The starting design is a 70-residue helical minibinder that rests its first two helices against a bacterial 2Fe-2S ferredoxin-type domain-containing protein.

Target sequence: MSRLTIVSVDGAAVDLDVADGMSVMKAAVNNRVRGIVGECGGGMQCSTCHVYVDEANTIALPPISEDEEEMLEATAAPRTAHSRLSCQLRCSAATDGLLVHAPATQF

Starting design: GEEERRKEKRAFLATLRNILRKFKEAKDDPEGRRRYRRVARRLGRFNADVLADPEMRRRFDEAMRIIENQ

Folding the sequences together gives this model.
């Protein structure tokens, strides 16, 4: 289990305890967190799971793959240096305390 | 399951709409348009299961006609 915090666009924070191996997207959808929509199954088949990793983040995350780089161009909200597709972020002991922000829209 | 398939189709259509919108907004940006064409082609390659549905194929093909020919 690891702690994940998702901040919605209105500033409300949701703290989740997430099973190892579960993606941030899956955790958000399973817990009905507002602002994360995609159910792409982790294959980068959509861009509706866009999140911003917190600017103060110190957790080492996997590098953005070429496929994720391309799909991040299809997000409805602006891409920043902190953008990831949350289906590509898996929770584990290494991501304990991860903080991400939902964008204003996924459409 | 059937519910998961519906969610995949919804996500696919939302992503396709975003690409098409960004492509249209990039009318004076040839590099941007090349980028969005690449992204749209990738979307099709990685959603073969979704595109087995004739309605999804029809919507994808309609968007691709716009993206590839403008």

Binder helix 1 lies along target C46, A74 and F107. Helix 2 points arginines at the target's acidic D67, E70 and E73, and ends beside target M44 and Q45. All structures and binding outcomes here are computed, not measured. Substitutions always refer to the binder.

## Candidate 1

Problem: Does R42L make a better or a worse binder?

Solution: A better one, by prediction, and it becomes the current lead. Leucine gives up a salt bridge to target D67 and a hydrogen bond to the M44 backbone, but still packs against D67, E70 and M71. Nonpolar contact near the methionine may matter more here than charge.

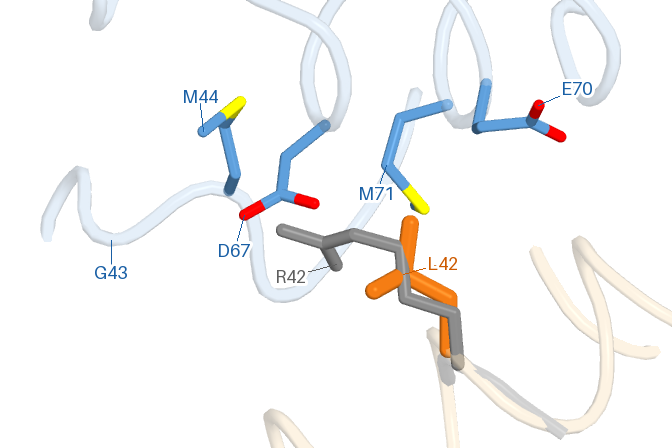
R42L beside target M44, D67, E70 and M71, with the old side chain gray, the new one orange and target residues blue. These views use one predicted model apiece and draw its polar contacts as dashes; the description keeps to bonds found in a majority of the models.

## Candidate 2

Problem: Does F46Y gain or lose affinity relative to the current lead?

Solution: It gains predicted affinity and is kept. The ring stays against target M44, Q45 and D67, while a backbone hydrogen bond to Q45 gives way to a bond with D67. Tyrosine's hydroxyl, a natural partner for a carboxylate, probably explains the gain.

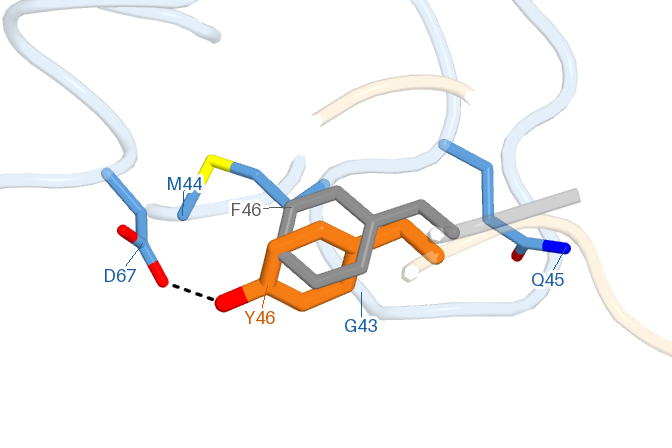
F46Y beside target M44, Q45 and D67.

## Candidate 3

Problem: Does Y46R help or hurt?

Solution: It hurts predicted binding, so tyrosine stays. Arginine forms a salt bridge with target D67 and hydrogen bonds to G43 and Q45, but no longer packs on D67, and binder L42 loses target E70. The lost packing may outweigh the new bonds in this setting.

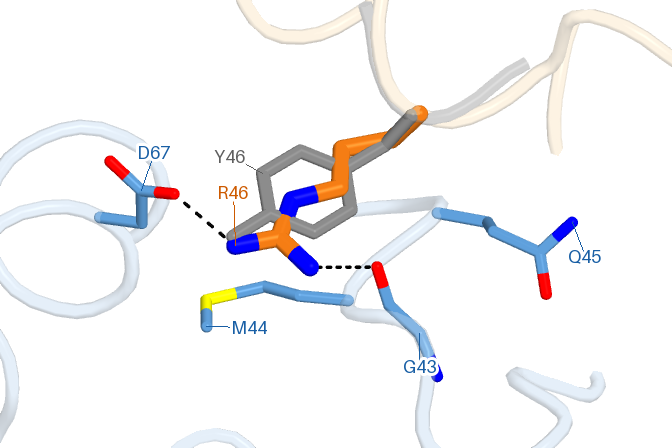
Y46R beside target G43, M44, Q45 and D67.

## Candidate 4

Problem: Is the binder better or worse with K22T?

Solution: Worse, as modelled, and it is dropped. Lysine lies against target E73 and A74 and hydrogen-bonds to the backbone of E73 and T75. Threonine, presumably too short, makes no lasting contact.

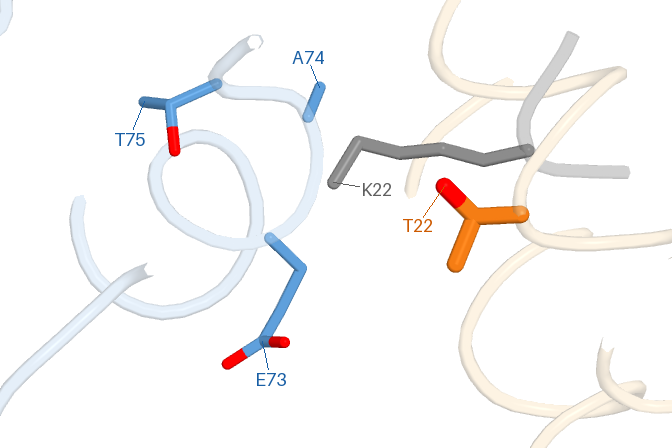
K22T beside target E73, A74 and T75.

## Candidate 5

Problem: Is affinity gained or lost with A11G?

Solution: Neither; predicted affinity is conserved, and the current lead stands. Alanine's methyl rests on target C46, whereas glycine only grazes C46 and T48, so that contact seems dispensable.

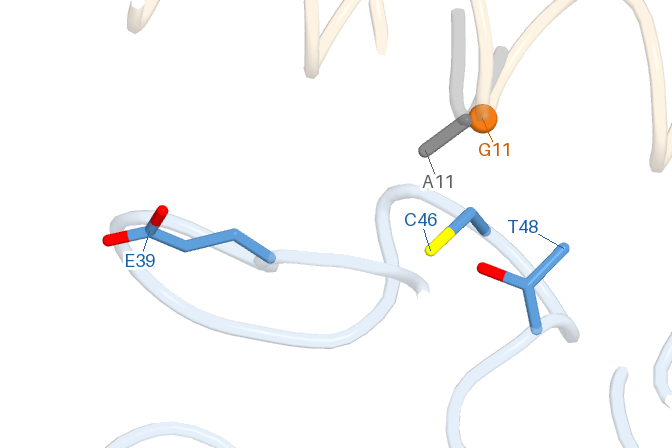
A11G beside target E39, C46 and T48.

## Candidate 6

Problem: Do R10E, R38Y and V39A together help or hurt?

Solution: They hurt predicted binding greatly and are discarded. In the current lead, R10 and R38 form salt bridges with target E39 and E70 respectively, and V39 touches E70. The candidate cannot be placed reliably, so losing both charge pairs is only a plausible cause.

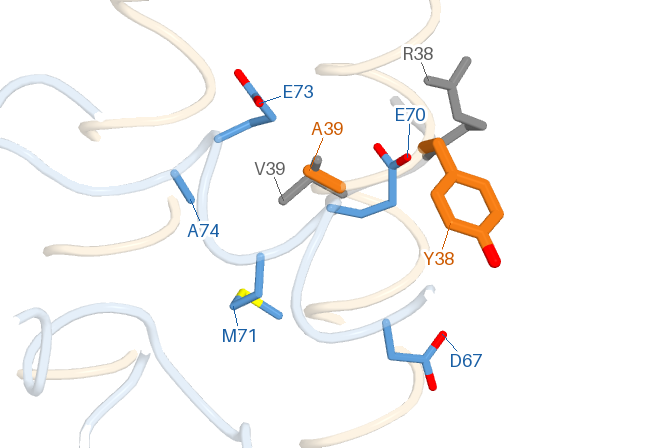
V39A and R38Y near target E70 and E73.

## Candidate 7

Problem: Do E8L and A11G make a better or a worse binder?

Solution: A better one, by prediction, and both carry forward. Glutamate only skims target E39 and G41, while leucine settles against C40. Binder Y46, N47 and D49 also gain hydrogen bonds to target Q45. Since A11G alone is neutral, leucine likely drives the gain, perhaps with glycine's help, by replacing an acid near E39 with nonpolar contact.

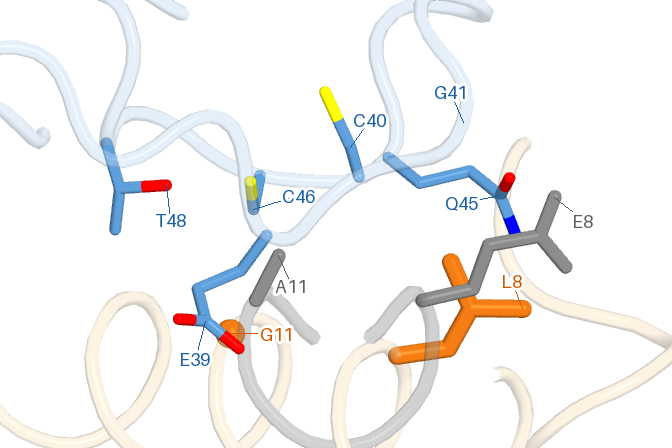
E8L and A11G beside target E39, C40 and C46.

## Candidate 8

Problem: Does combining L8R, G11A and Y46F gain or lose affinity?

Solution: It loses much predicted affinity and is dropped. R8 still meets target C40, and A11 packs against E39 and C46. Phenylalanine, however, cannot hydrogen-bond to target D67, and binder N47 and D49 lose bonds to Q45. These polar losses may contribute, though no substitution is isolated.

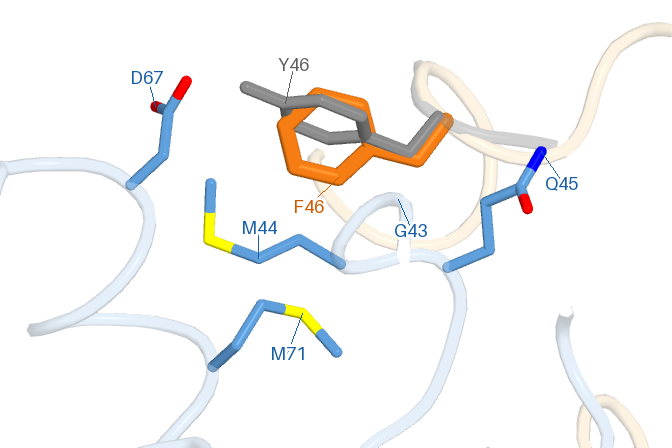
Y46F beside target M44, Q45 and D67.

## Candidate 9

Problem: Does K7R help or hurt?

Solution: Neither, as modelled, so lysine stays. Both side chains touch target E39, and arginine adds a salt bridge. It may be redundant, since binder R10 already pairs with that acid.

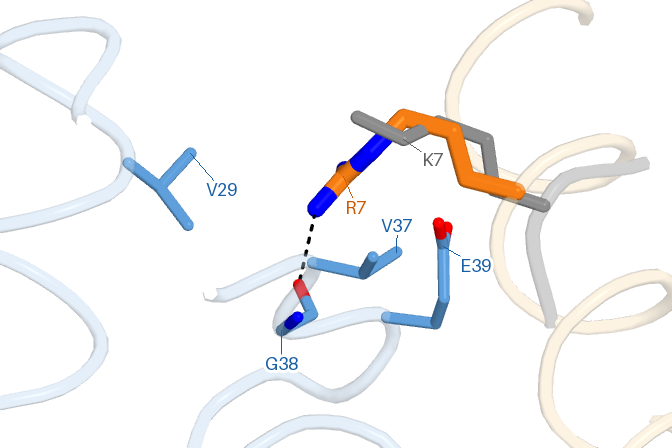
K7R beside target G38 and E39.

## Candidate 10

Problem: Is the binder better or worse with K22S, L42E and Y46H?

Solution: Far worse, by prediction, and none is kept. No dependable bound arrangement emerges. Plausibly, serine cannot reach the target backbone as K22 does, glutamate is repelled by target D67 and E70, and histidine fails to reproduce tyrosine's bond to D67.

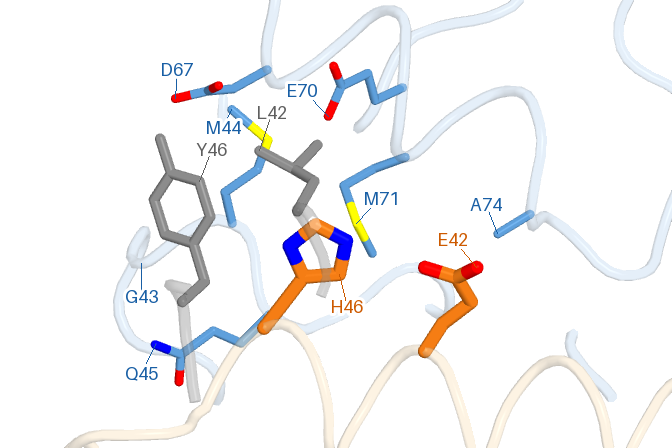
Y46H and L42E near target M44, D67 and E70.

## Candidate 11

Problem: Is affinity gained or lost with K24E and V39A?

Solution: Predicted affinity is gained, making this the current lead. Position 24 has no stable target contact either way, and alanine largely gives up valine's packing on target E70. Binder N18 gains contact with target T75, R21 bonds to the A76 backbone, and R35 pairs with E73, while R38 loses its bridge to E70. The binder may be settling differently, but neither substitution can be credited alone.

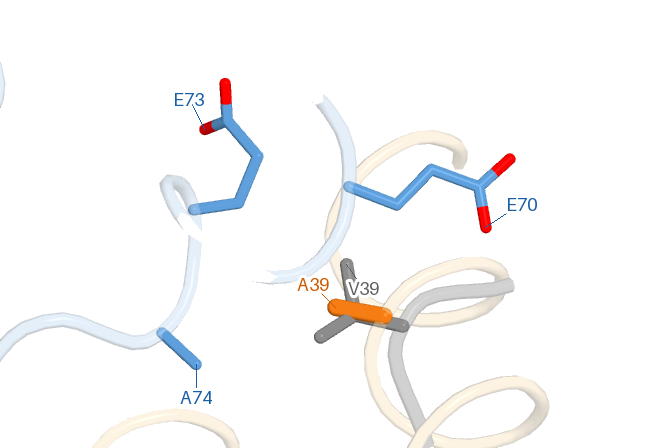
V39A beside target E70, E73 and A74.

## Candidate 12

Problem: Do L8K and R10E help or hurt?

Solution: They hurt predicted binding severely and are discarded. Lysine keeps the contact with target C40, but E10 replaces a salt bridge to target E39 with a like charge nearby. Repulsion is a likely cause, consistent with candidate 6, although losing leucine may also count.

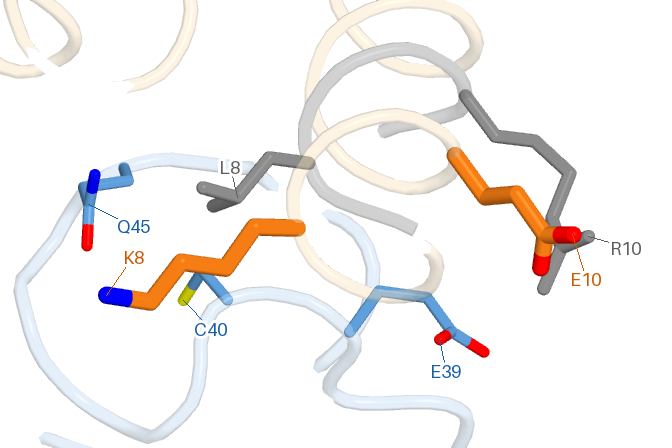
L8K and R10E beside target E39 and C40.

## Candidate 13

Problem: Does Y36L make a better or a worse binder?

Solution: Neither; predicted binding stays comparable, and the current lead is unchanged. Both residues lean on target E73, so the aromatic ring appears unnecessary.

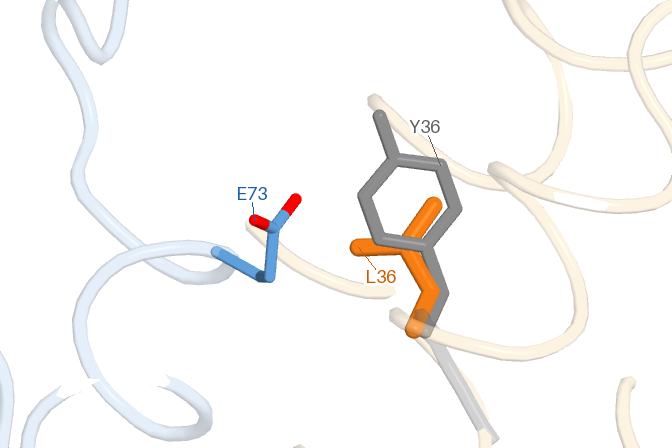
Y36L beside target E73.

## Candidate 14

Problem: Does combining Y36L, Y46R and P54A gain or lose affinity?

Solution: It gains predicted affinity, and all three are kept. L36 still touches target E73, and position 54 has no regular target contact. R46 exchanges tyrosine's packing and hydrogen bond at target D67 for a salt bridge, and bonds to the G43 backbone. Yet Y46R hurts in candidate 3 with the same contacts, and Y36L alone is neutral. Context seems to matter in a way the contacts do not explain.

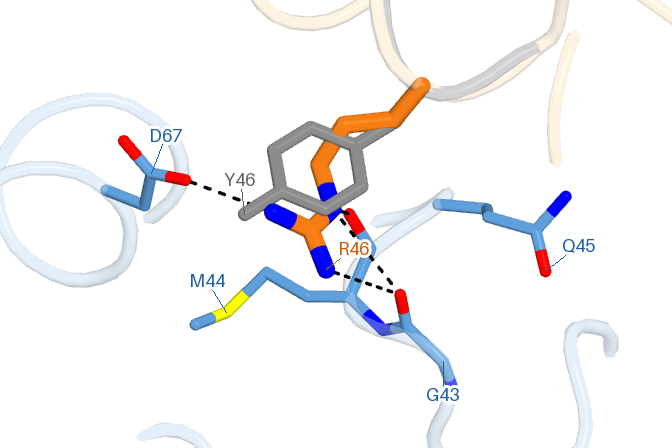
Y46R beside target G43, M44, Q45 and D67.

## Candidate 15

Problem: Do G11I, E62R and I67L help or hurt?

Solution: They hurt predicted binding greatly and are dropped. Binder positions 62 and 67 make no sustained target contact. Isoleucine presses against target C40 and C46, while R10 loses its hold on target E39 and T15 loses a bond to S47. Bulk at position 11 may displace helix 1, a cost that new contacts from binder K7 and L43 apparently cannot offset.

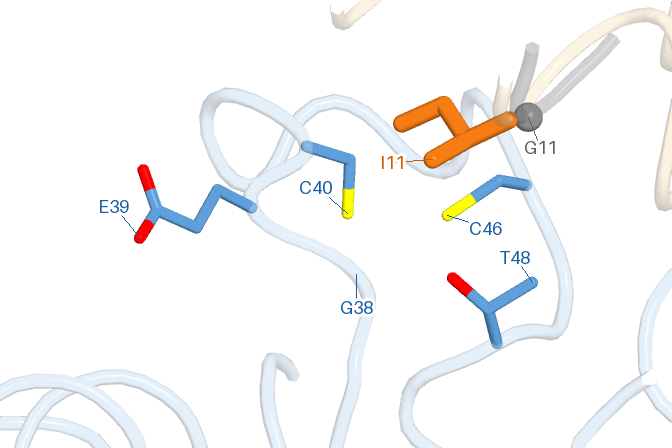
G11I beside target E39, C40 and C46.

## Candidate 16

Problem: Is the binder better or worse with K7Y?

Solution: Worse, by prediction, so lysine remains. Both residues merely brush target E39, so the contacts offer little explanation. A positive charge near that acid may help, which fits arginine being tolerated.

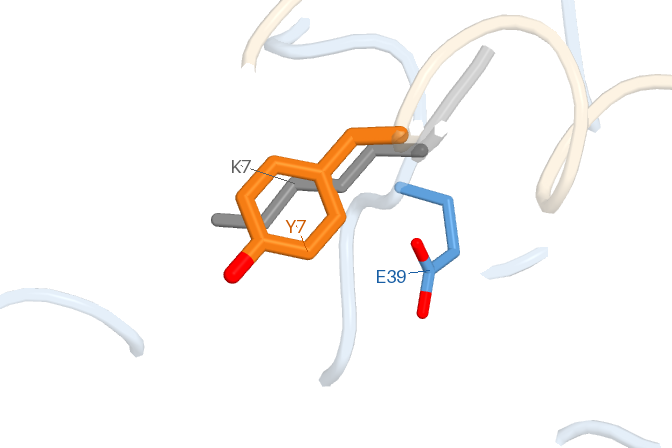
K7Y beside target E39.

## Candidate 17

Problem: Is affinity gained or lost with I19N and L42V?

Solution: Neither; predicted affinity is conserved, and the pair is not adopted. Asparagine keeps the contact with target A74, and valine those with D67, E70 and M71. Changes elsewhere may cancel: for example, binder R38 gains a salt bridge to target E70 as R45 loses one.

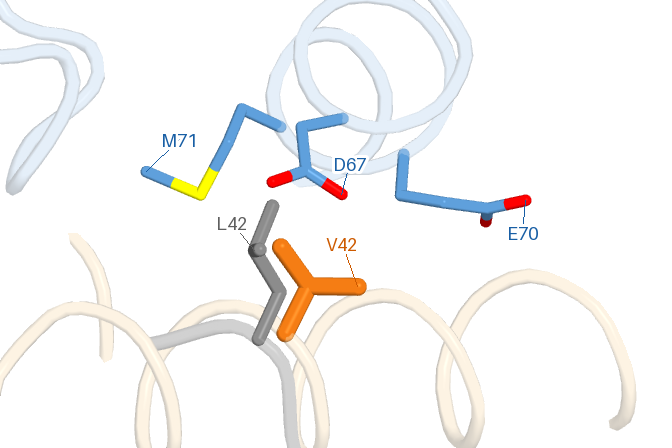
L42V beside target D67, E70 and M71.

## What the target wants

The best design is candidate 14, predicted to bind far better than the start. It carries E8L, A11G, K24E, Y36L, V39A, R42L, F46R and P54A.

Final design: GEEERRKLKRGFLATLRNILRKFEEAKDDPEGRRRLRRAARLLGRRNADVLADAEMRRRFDEAMRIIENQ

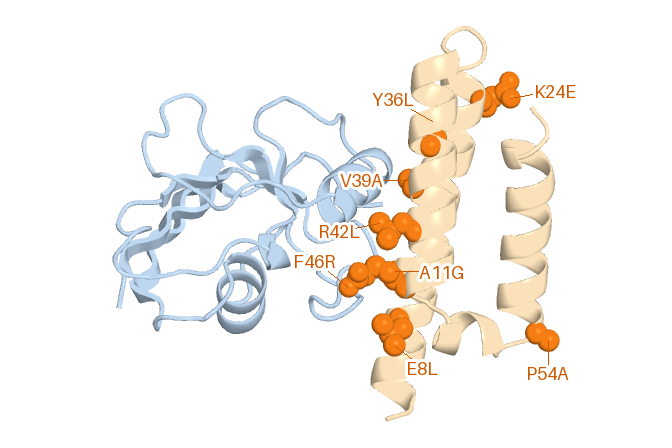
The final complex, with the target pale blue, the binder pale orange and side chains that differ from the start as orange spheres.

On helix 1, the predictions favor leucine at position 8 against target C40, arginine at 10 paired with E39, and a small residue at 11. Binder T15, N18, R21 and K22 hydrogen-bond to the target backbone, and lysine's reach at 22 appears important.

On helix 2, they favor an aliphatic residue at 42 against target M71, with arginines nearby to meet E70 and E73. Position 46 does best with a side chain that covers target M44 and Q45 and bonds to D67: tyrosine, or arginine in the final combination. Positions 36 and 39 accept smaller side chains.

The predictions argue against shortening K22 or replacing K7 with tyrosine. With less certainty, because the evidence comes from combined substitutions, they also disfavor bulk at position 11 and acids facing target E39, D67 or E70.